Our target was YhjD, a protein represented here by this sequence, which may be only one of its domains: MTRLSRIQLQMMEQAIFLPMVISILNRDLAHLKEHQPFKLNEPYIQLVTFTLKEAQKELYQLKQDLRKEKMKVQQIEHDEGFTTYLFVMDGYEEKHKYFNPRIRHRVEELLTYYFLHQEK

The site spanned several helices and a neighboring set of strands. Against it we had a nanobody, whose three binding loops are called CDR1, CDR2 and CDR3, starting from this sequence: QVKLQQSGGGLVQPGGSLRLSCAASESVLDVNNVGWYRQAPGNQRELVATINFDDVTNYADSVKGRFTISRDNAKNTVYLQMNNLEPGDTAVYYCNLKEGPPFLDPRDYWGQGTQVTVSS

Co-folded model of the target and the binder:
């Protein structure tokens, strides 16, 4: 049972997944630039670069929001099946255990969203 | 292909201080887990300190209150400030970058190691 609101839970989970999305985009961008695996590579490099910049902007805003709400997330345990995070808010702590395949799925959904919904 | 270049270290008397530096060849420290490990002769490498994307830190019990990990993303550098050093802190210190999500073939990058020796 959690004392966090839906919005607070969403912020905490974004703090888990968004850094992973950015790390993946950095790795993919480096791969595209170094290996040029397509016949026309520049459109893909530009797509990933733009997506990375948008994700980085969102991470910056998330860090500000976490600070304002006095929220912190820290990985405290990891094994083959599960990863456990400590959610800290205003002197209150909760442990949240995630099934690793679910983490993968959430990151894939978020990355897909950034590729397909580039609004603004 | 991240390279980690360490500096600092050396010989110091008990009660003294040292600051270790670890410079990354690319802007990868802002979203990945970064840390310091140490290895004394005859022992396994052990965790000393970690810092995440949002500057949430974790320390081994043996160094809490004496060591401080920090990061300067603009310089792509992570630091370990070591105060009130004890002979038991004598070890080779390694910086570590855990690049990528745990479910996607994470990579460990290690610095070359820096000797810290605490003796009178």
């Amino acid at each position: 049972m959690t004392r966090l609101s839906r919005i607070q839970l969403q912020m905490m989970e974004q703090a888990i997944f968004l850094p992973m999305v950015i790390s993946i985009l950095n790795r993919d961008l480096a791969h595209l630039k170094e290996h040029q695996p397509f016949k026309l590579n520049e459109p893909y490099i530009q797509l990933v670069t733009f997506t990375l910049k948008e994700a980085q902007k969102e991470l910056y805003q998330l860090k500000q929001d976490l600070r304002k709400e006095k929220m912190k997330v820290q990985q405290i345990e990891h094994d083959e099946g599960f990863t456990t995070y400590l959610f800290v808010m205003d002197g209150y702590e909760e442990k949240h255990k995630y099934f690793n395949p679910r983490i993968r799925h959430r990151v894939e959904e978020l990355l897909t969203y950034y590729f397909l919904h580039q609004e603004k | 292909q991240v390279k980690l270049q360490q500096s600092g270290g050396g010989l110091v008397q008990p009660g003294g201080s040292l600051r270790l530096s670890c410079a990354a060849s690319e802007s990868v420290l802002d979203v990945n887990n970064v840390g310091w490990y140490r290895q004394a002769p005859g022992n396994q490498r052990e965790l000393v300190a970690t810092i995440n994307f949002d500057d949430v830190t974790n320390y081994a019990d043996s160094v809490k209150g004496r060591f401080t990990i920090s990061r300067d993303n603009a310089k792509n550098t992570v630091y370990l400030q070591m105060n009130n050093l004890e002979p038991g802190d004598t070890a080779v210190y390694y910086c570590n970058l855990k690049e990528g999500p745990p479910f996607l073939d994470p990579r460990d990058y290690w610095g070359q190691g820096t000797q810290v020796t605490v003796s009178s």

CDR1 lay on the target's helix around Pro19 and Ser23, CDR2 reached from target Lys63 to the strand carrying Gln74, and CDR3 covered target Met20, Ile24, Arg27 and Ile103. Numbering runs sequentially along each chain, with no antibody scheme.

All structures and binding effects here were predicted by computer, not measured in a laboratory. Each trial added mutations to the best design so far, which we call the template.

## Trial 1: positions 31 and 52

We began with proline in place of Val31, which lay against target Pro19, Ile22 and Ser23, and lysine in place of Asn52, which hydrogen-bonded to the backbone of target Val73. The variant ranked worse and was dropped. Lysine kept that bond, but proline lost Ser23, and backbone bonds to target Lys63 and Ser23 disappeared elsewhere. Either mutation may have disturbed the loops.

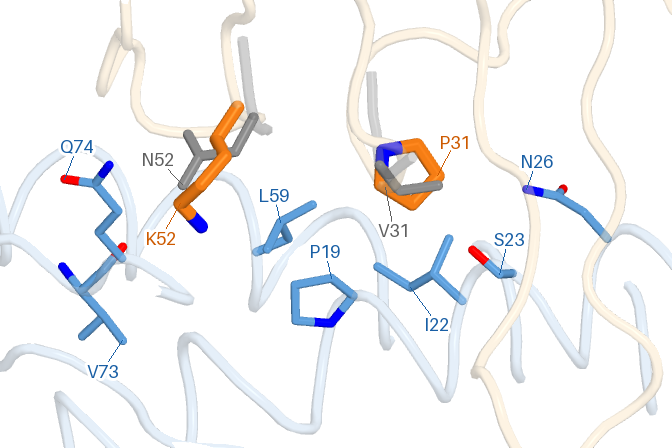
Proline in place of Val31 and lysine in place of Asn52 near target Pro19, Ile22 and Val73, with old side chains gray, new ones orange and target residues blue. Throughout, dashed lines are the polar contacts of just the one model drawn; the text follows the consensus of the predictions, so the two can differ.

## Trial 2: positions 54 and 58

Next came leucine in place of Asp54, which skimmed target Lys63, Leu66 and Met71, and lysine in place of Asn58, which grazed target Gln74. Computed binding went up, and both mutations entered the template. Leucine settled against target Leu66, Lys72 and Val73, while lysine made no lasting contact. A greasy side chain probably suited this patch better than a carboxylate, though the mutations were not tested separately.

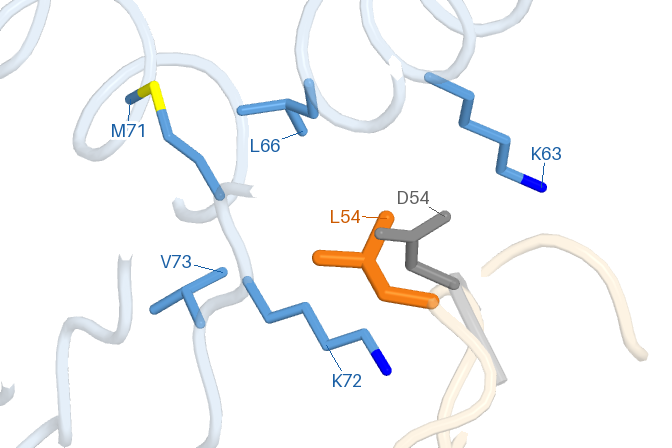
Leucine in place of Asp54, beside target Leu66, Lys72 and Val73.

## Trial 3: positions 53 and 107

This trial put leucine in place of Phe53, which rested on target Pro19 and Lys63, and leucine in place of Arg107, which leaned on the similarly charged target Arg27. The ranking was about level, so the template stayed. Leu53 kept its neighbors and added target Leu59 and a backbone bond to Lys63; Leu107 still met Arg27. Removing the charge repulsion brought no net gain, perhaps because packing was lost elsewhere.

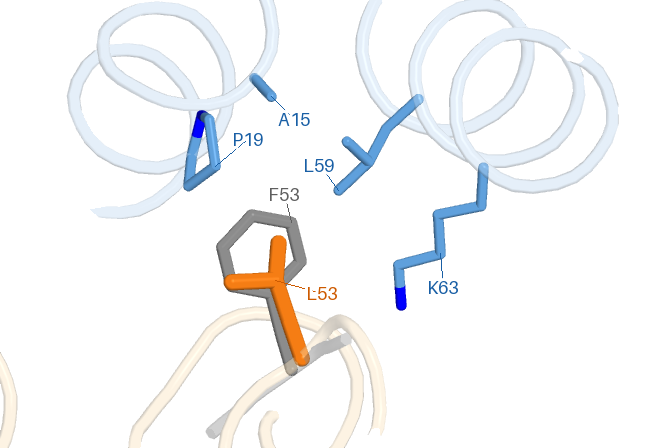
Leucine in place of Phe53, among target Pro19, Leu59 and Lys63.

## Trial 4: positions 100 and 104

In CDR3 we had serine in place of Gly100, which brushed target Ser23 and Arg27, and alanine in place of Leu104, which covered target Ile24 and bonded through its backbone to Arg27. This was expected to be a weaker binder. The pose shifted, alanine lost steady contact, and serine only grazed target Gln75. Leucine's bulk may have helped seat the loop.

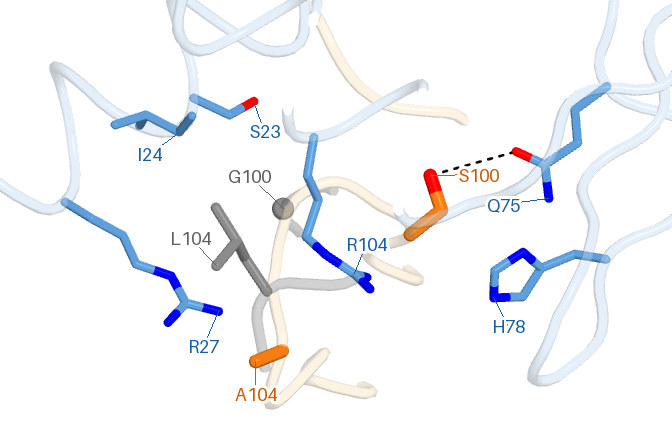
Serine in place of Gly100 and alanine in place of Leu104, near target Ile24, Arg27 and Gln75.

## Trial 5: positions 52 and 56

Here the mutations were glutamate in place of Asn52, the partner of target Val73's backbone, and leucine in place of Val56, which sat on target Lys72 and Gln74. The design ranked far lower. Leucine kept the same neighbors, while glutamate traded the Val73 bond for contact and a hydrogen bond with Gln74. Unlike asparagine, glutamate has no side-chain hydrogen to donate, which may have mattered beside a strand.

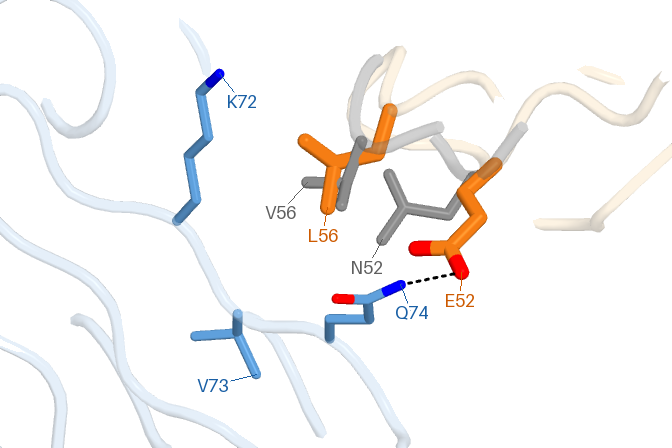
Glutamate in place of Asn52 and leucine in place of Val56, along target Lys72, Val73 and Gln74.

## Trial 6: positions 102 and 107

Arginine in place of Pro102, which lay against target Met20 and His78, came with leucine in place of Arg107, the neighbor of target Arg27. Computed binding fell sharply. Arg102 hydrogen-bonded to His78 but left Met20, and Leu107 drifted out of contact. Since Leu107 had been tolerated in trial 3, losing the rigid, nonpolar proline was the likelier cause.

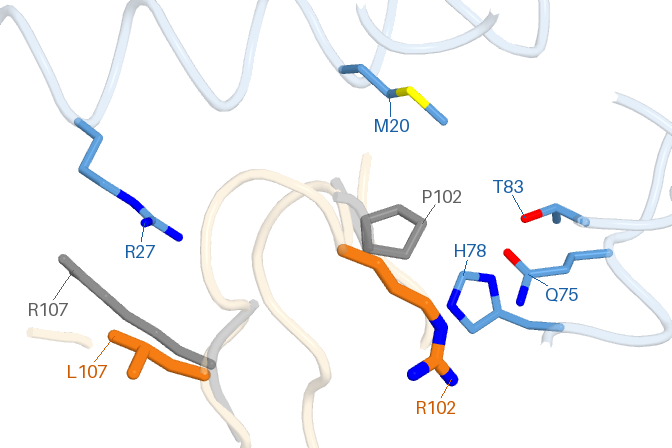
Arginine in place of Pro102 and leucine in place of Arg107, with target Met20, Arg27 and His78.

## Trial 7: positions 30 and 32

CDR1 received proline in place of Asp30, whose backbone bonded to target Lys63, and arginine in place of Asn32, which only just reached target Ser23. The variant ranked far worse. Its placement on the target was too uncertain to read contacts from. Proline might have distorted the loop, or arginine crowded it.

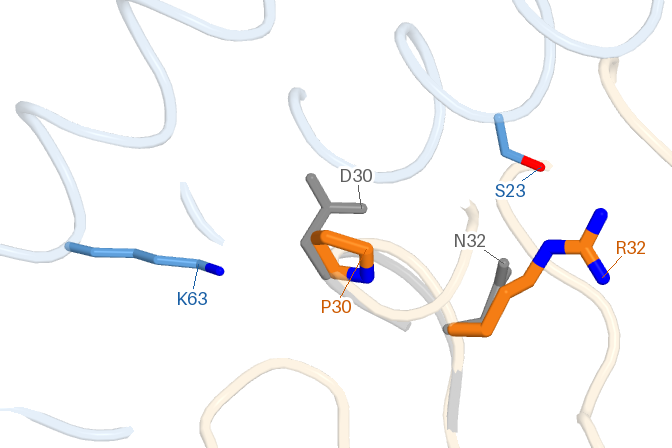
Proline in place of Asp30 and arginine in place of Asn32, overlaid on the template's pose near target Ser23 and Lys63.

## Trial 8: positions 58 and 104

We then saw arginine in place of Lys58, which had no stable partner, and serine in place of Leu104, which met target Ile24 and Arg27. The pair was predicted to destabilize the complex. Arginine merely brushed target Gln74, serine lost contact, and neighboring CDR3 residues rearranged. As with alanine, a small side chain at 104 apparently left the loop less well anchored.

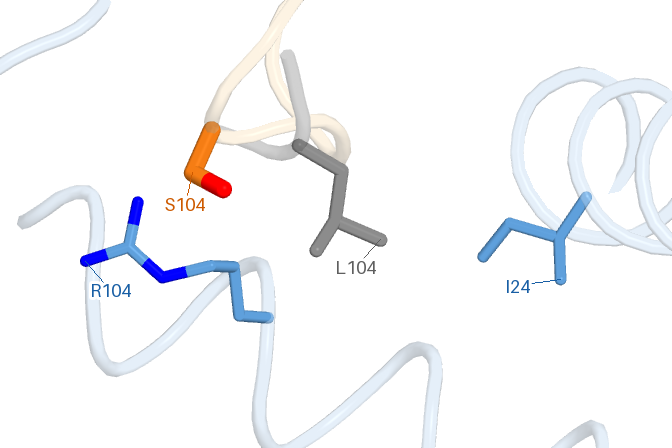
Serine in place of Leu104, near target Ile24 and Arg104.

## Trial 9: positions 53 and 56

CDR2 took histidine in place of Phe53, which touched target Pro19 and Lys63, and tyrosine in place of Val56, which touched target Lys72 and Gln74. This was expected to be a stronger binder, and it became the template. Histidine kept its neighbors and added hydrogen bonds involving target Ala15 and Lys63. Tyrosine stretched over target Gln74, Leu86 and Val88, and the binder's Asn52 gained a bond to Gln74. Covering more nonpolar strand surface plausibly helped.

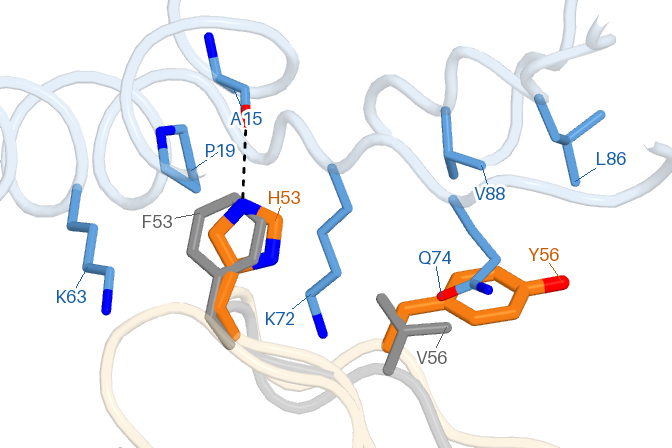
Histidine in place of Phe53 and tyrosine in place of Val56, with target Ala15, Pro19, Gln74, Leu86 and Val88.

## Trial 10: positions 56 and 100

Asparagine in place of Tyr56, the ring over target Gln74, Leu86 and Val88, was paired with tyrosine in place of Gly100, at the fringe of target Ser23 and Arg27. Computed binding dropped steeply. Tyr100 found target Met20, Ser23 and Tyr85, and Asn56 bonded to the backbone of target Gln75. But the pose moved, Leu86 and Val88 were uncovered, and the binder's Asn52 lost its bonds, which probably outweighed those gains.

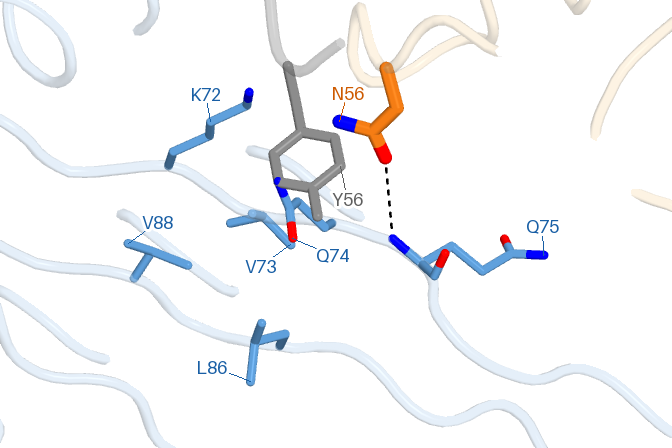
Asparagine in place of Tyr56, near target Gln74, Gln75, Leu86 and Val88.

## Trial 11: positions 52 and 102

This trial had tyrosine in place of Asn52, which bonded to target Val73 and Gln74, and alanine in place of Pro102, which rested on target His78. It ranked much lower. The binder shifted, tyrosine landed on target Gln75, alanine lost contact, and the binder's His53 lost its bonds. The ring may have been too large for asparagine's niche.

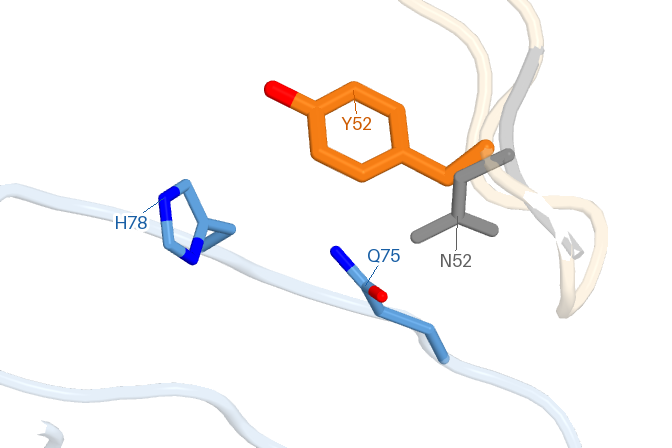
Tyrosine in place of Asn52 near target Gln75 and His78, with the template overlaid on the new pose.

## Trial 12: positions 56 and 104

Next were arginine in place of Tyr56, which covered target Gln74, Leu86 and Val88, and valine in place of Leu104, which met target Ile24 and Arg27. The result was expected to be a far weaker binder. No reliable binding geometry emerged, so we could only suspect the loss of nonpolar contact in both loops.

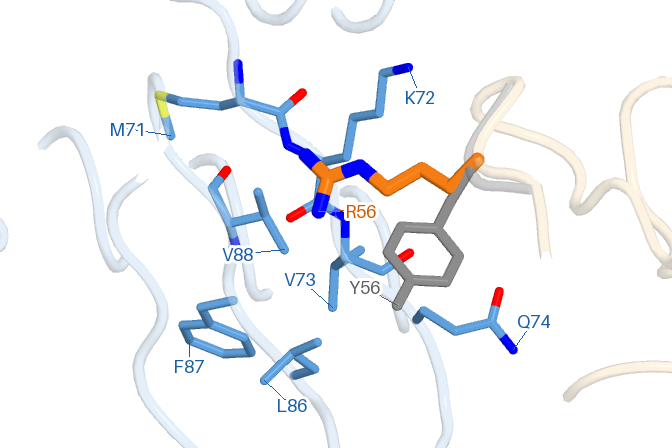
Arginine in place of Tyr56, overlaid on the template's pose near target Gln74, Leu86 and Val88.

## Trial 13: positions 52 and 101

Leucine in place of Asn52, with its bonds to target Val73 and Gln74, accompanied glycine in place of Pro101, which lay on target Met20 and Ile24. These were predicted to destabilize the complex severely. Leucine only skimmed Gln74, and glycine had no steady partner. Leucine's side chain cannot hydrogen-bond and glycine offers nothing to pack, so both probably contributed.

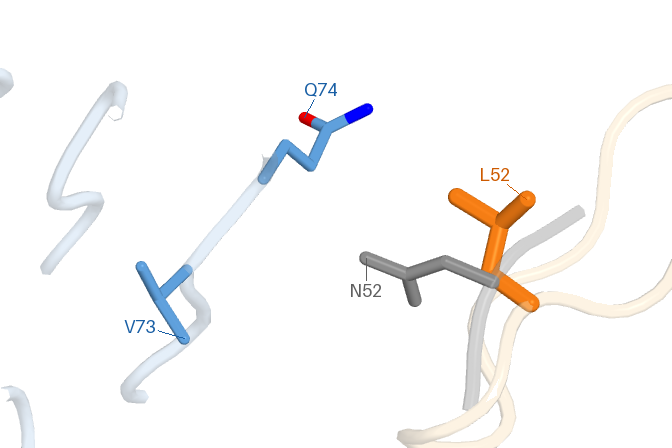
Leucine in place of Asn52, beside target Val73 and Gln74.

## Trial 14: positions 56 and 100

Asparagine in place of Tyr56, the cover for target Gln74, Leu86 and Val88, now came with serine in place of Gly100, loosely beside target Ser23 and Arg27. The variant ranked far worse. Asparagine touched only target Lys72, and serine grazed target Gln75. The echo of trial 10 pointed toward the missing ring, although glycine had been replaced both times too.

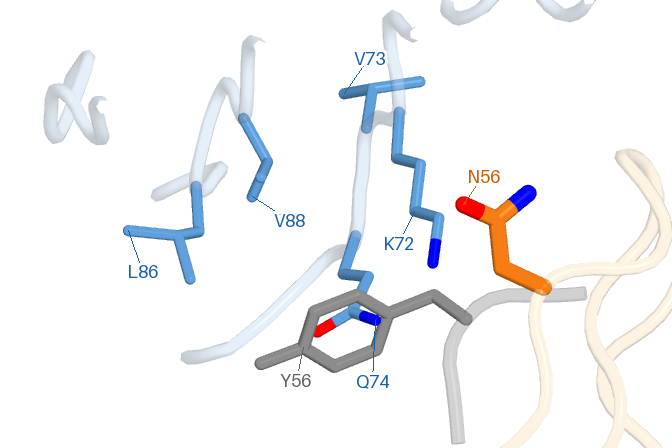
Asparagine in place of Tyr56, with target Lys72, Gln74, Leu86 and Val88.

## Trial 15: positions 56 and 101

Here we had isoleucine in place of Tyr56, which spanned target Gln74, Leu86 and Val88, and phenylalanine in place of Pro101, which touched target Met20 and Ile24. Computed binding went down heavily. Phenylalanine added target Ser23 and Arg27, but isoleucine reached only Lys72 and Gln74. Being nonpolar was apparently not enough at 56 without a ring's reach.

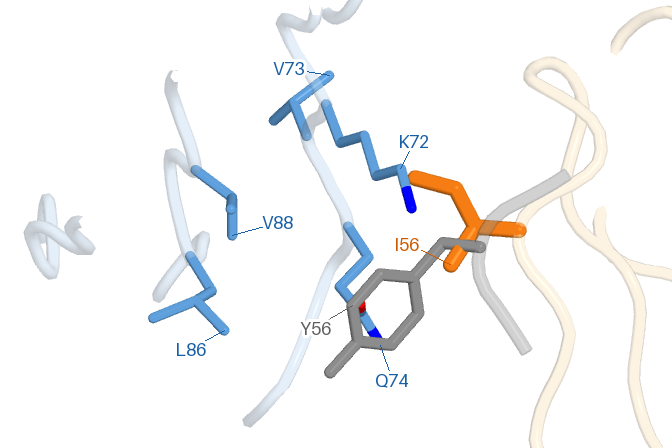
Isoleucine in place of Tyr56, with target Lys72, Gln74, Leu86 and Val88.

## Trial 16: positions 103 and 105

CDR3 received tyrosine in place of Phe103, which nestled against the target's Ile103, Arg104 and Val107, and valine in place of Asp105, whose backbone bonded to target Arg27. The design ranked far lower. It could not be placed with confidence, so no contacts explained the fall. A buried hydroxyl or an altered loop shape were possibilities.

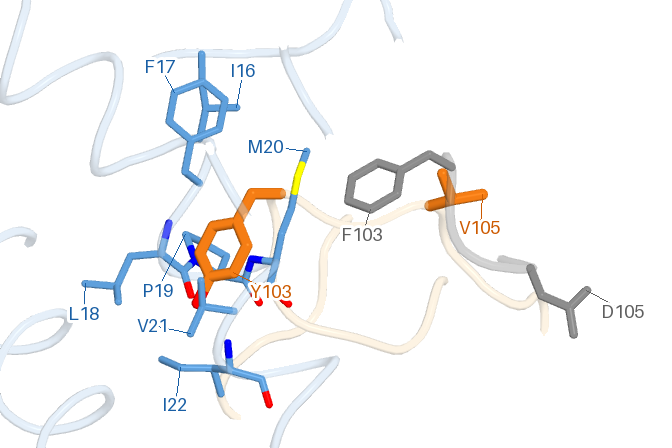
Tyrosine in place of Phe103 and valine in place of Asp105, overlaid on the template's pose, with target Ile16 through Ile22.

## Trial 17: positions 30 and 53

Asparagine in place of Asp30, backbone-bonded to target Lys63, joined phenylalanine in place of His53, which met target Ala15, Pro19 and Lys63. Computed binding was essentially unchanged, and the template stayed. Both positions lost their hydrogen bonds, while phenylalanine still lay on Pro19 and Lys63. Those bonds therefore seemed dispensable, hinting that Tyr56 had supplied the gain in trial 9.

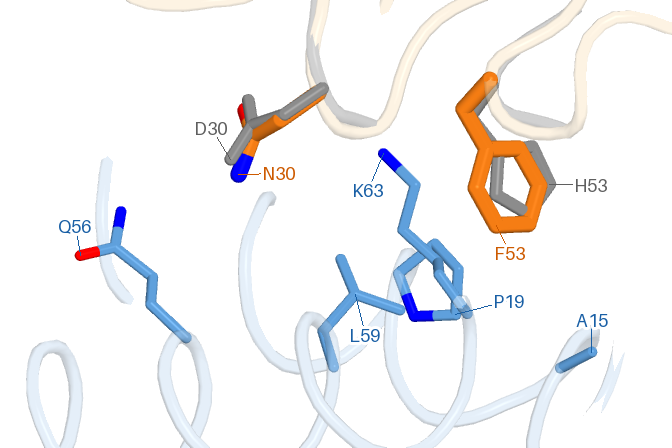
Asparagine in place of Asp30 and phenylalanine in place of His53, near target Ala15, Pro19 and Lys63.

## Trial 18: positions 31 and 101

This trial put tyrosine in place of Val31, which touched target Pro19 and Ile22, and isoleucine in place of Pro101, which touched target Met20 and Ile24. The pair was predicted to stabilize the complex, and both joined the template. Tyrosine added target Ser23 and a hydrogen bond to Asn26. Isoleucine lay on Met20 and Ser23, while the binder's Phe103 picked up Ile24. Fuller coverage of this helix was the likely benefit.

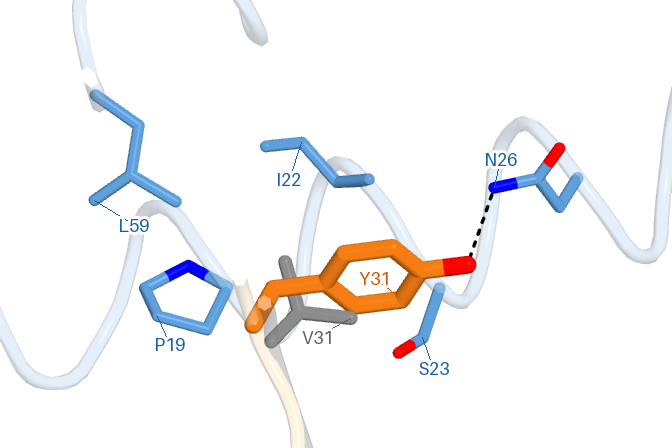
Tyrosine in place of Val31, along target Pro19, Ile22, Ser23 and Asn26.

## Trial 19: positions 31 and 56

Valine in place of Tyr31, which ran from target Pro19 to Asn26, came with phenylalanine in place of Tyr56, on target Gln74, Leu86 and Val88. The variant ranked lower and was set aside. Phenylalanine kept tyrosine's partners and added target Lys72, whereas valine lost Ser23 and Asn26. That suggested Tyr31 mattered, though a role for Tyr56's hydroxyl could not be excluded.

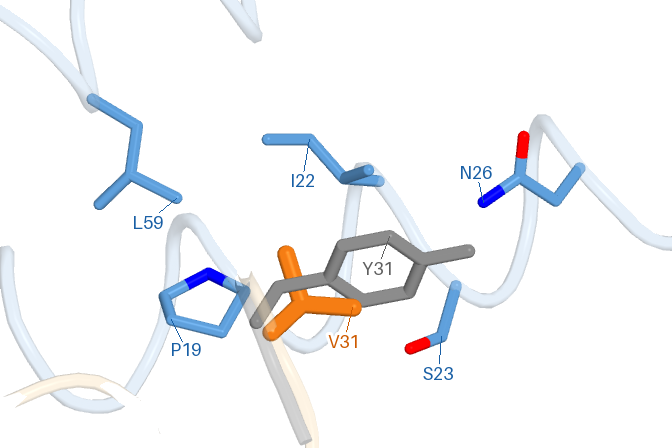
Valine in place of Tyr31, beside target Pro19, Ile22, Ser23 and Asn26.

## The design and its target

The best design came from trial 18 and carried Tyr31, His53, Leu54, Tyr56, Lys58 and Ile101. It ranked far better than the start, with a confidently predicted interface and this sequence: QVKLQQSGGGLVQPGGSLRLSCAASESVLDYNNVGWYRQAPGNQRELVATINHLDYTKYADSVKGRFTISRDNAKNTVYLQMNNLEPGDTAVYYCNLKEGIPFLDPRDYWGQGTQVTVSS

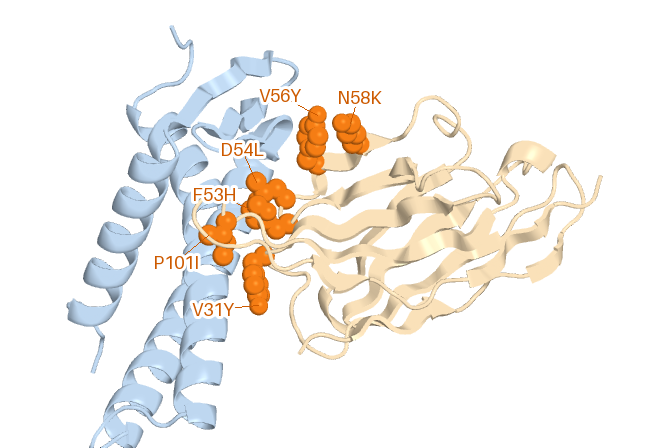
The whole final complex, with the target pale blue, the binder pale orange and side chains that differ from the start as orange spheres.

So what did this target want? Mutations always came in pairs, so individual roles remained inferences. On the strand side, the predictions favored an aromatic ring at binder position 56 over target Leu86 and Val88, leucine at 54 against target Leu66 and Val73, and a small hydrogen-bonding asparagine at 52. On the helices, they favored tyrosine at 31 reaching target Asn26, isoleucine at 101 against target Met20, and retention of the nonpolar Pro102, Phe103 and Leu104, with Glu99 forming a salt bridge to target Arg27. Position 53 appeared to accept histidine, phenylalanine or leucine.

The predictions argued against replacing Asn52, Gly100 or Pro102, shrinking Leu104, putting proline at 30 or 31, or giving up the ring at 56. New hydrogen bonds did not rescue designs that had surrendered that nonpolar packing.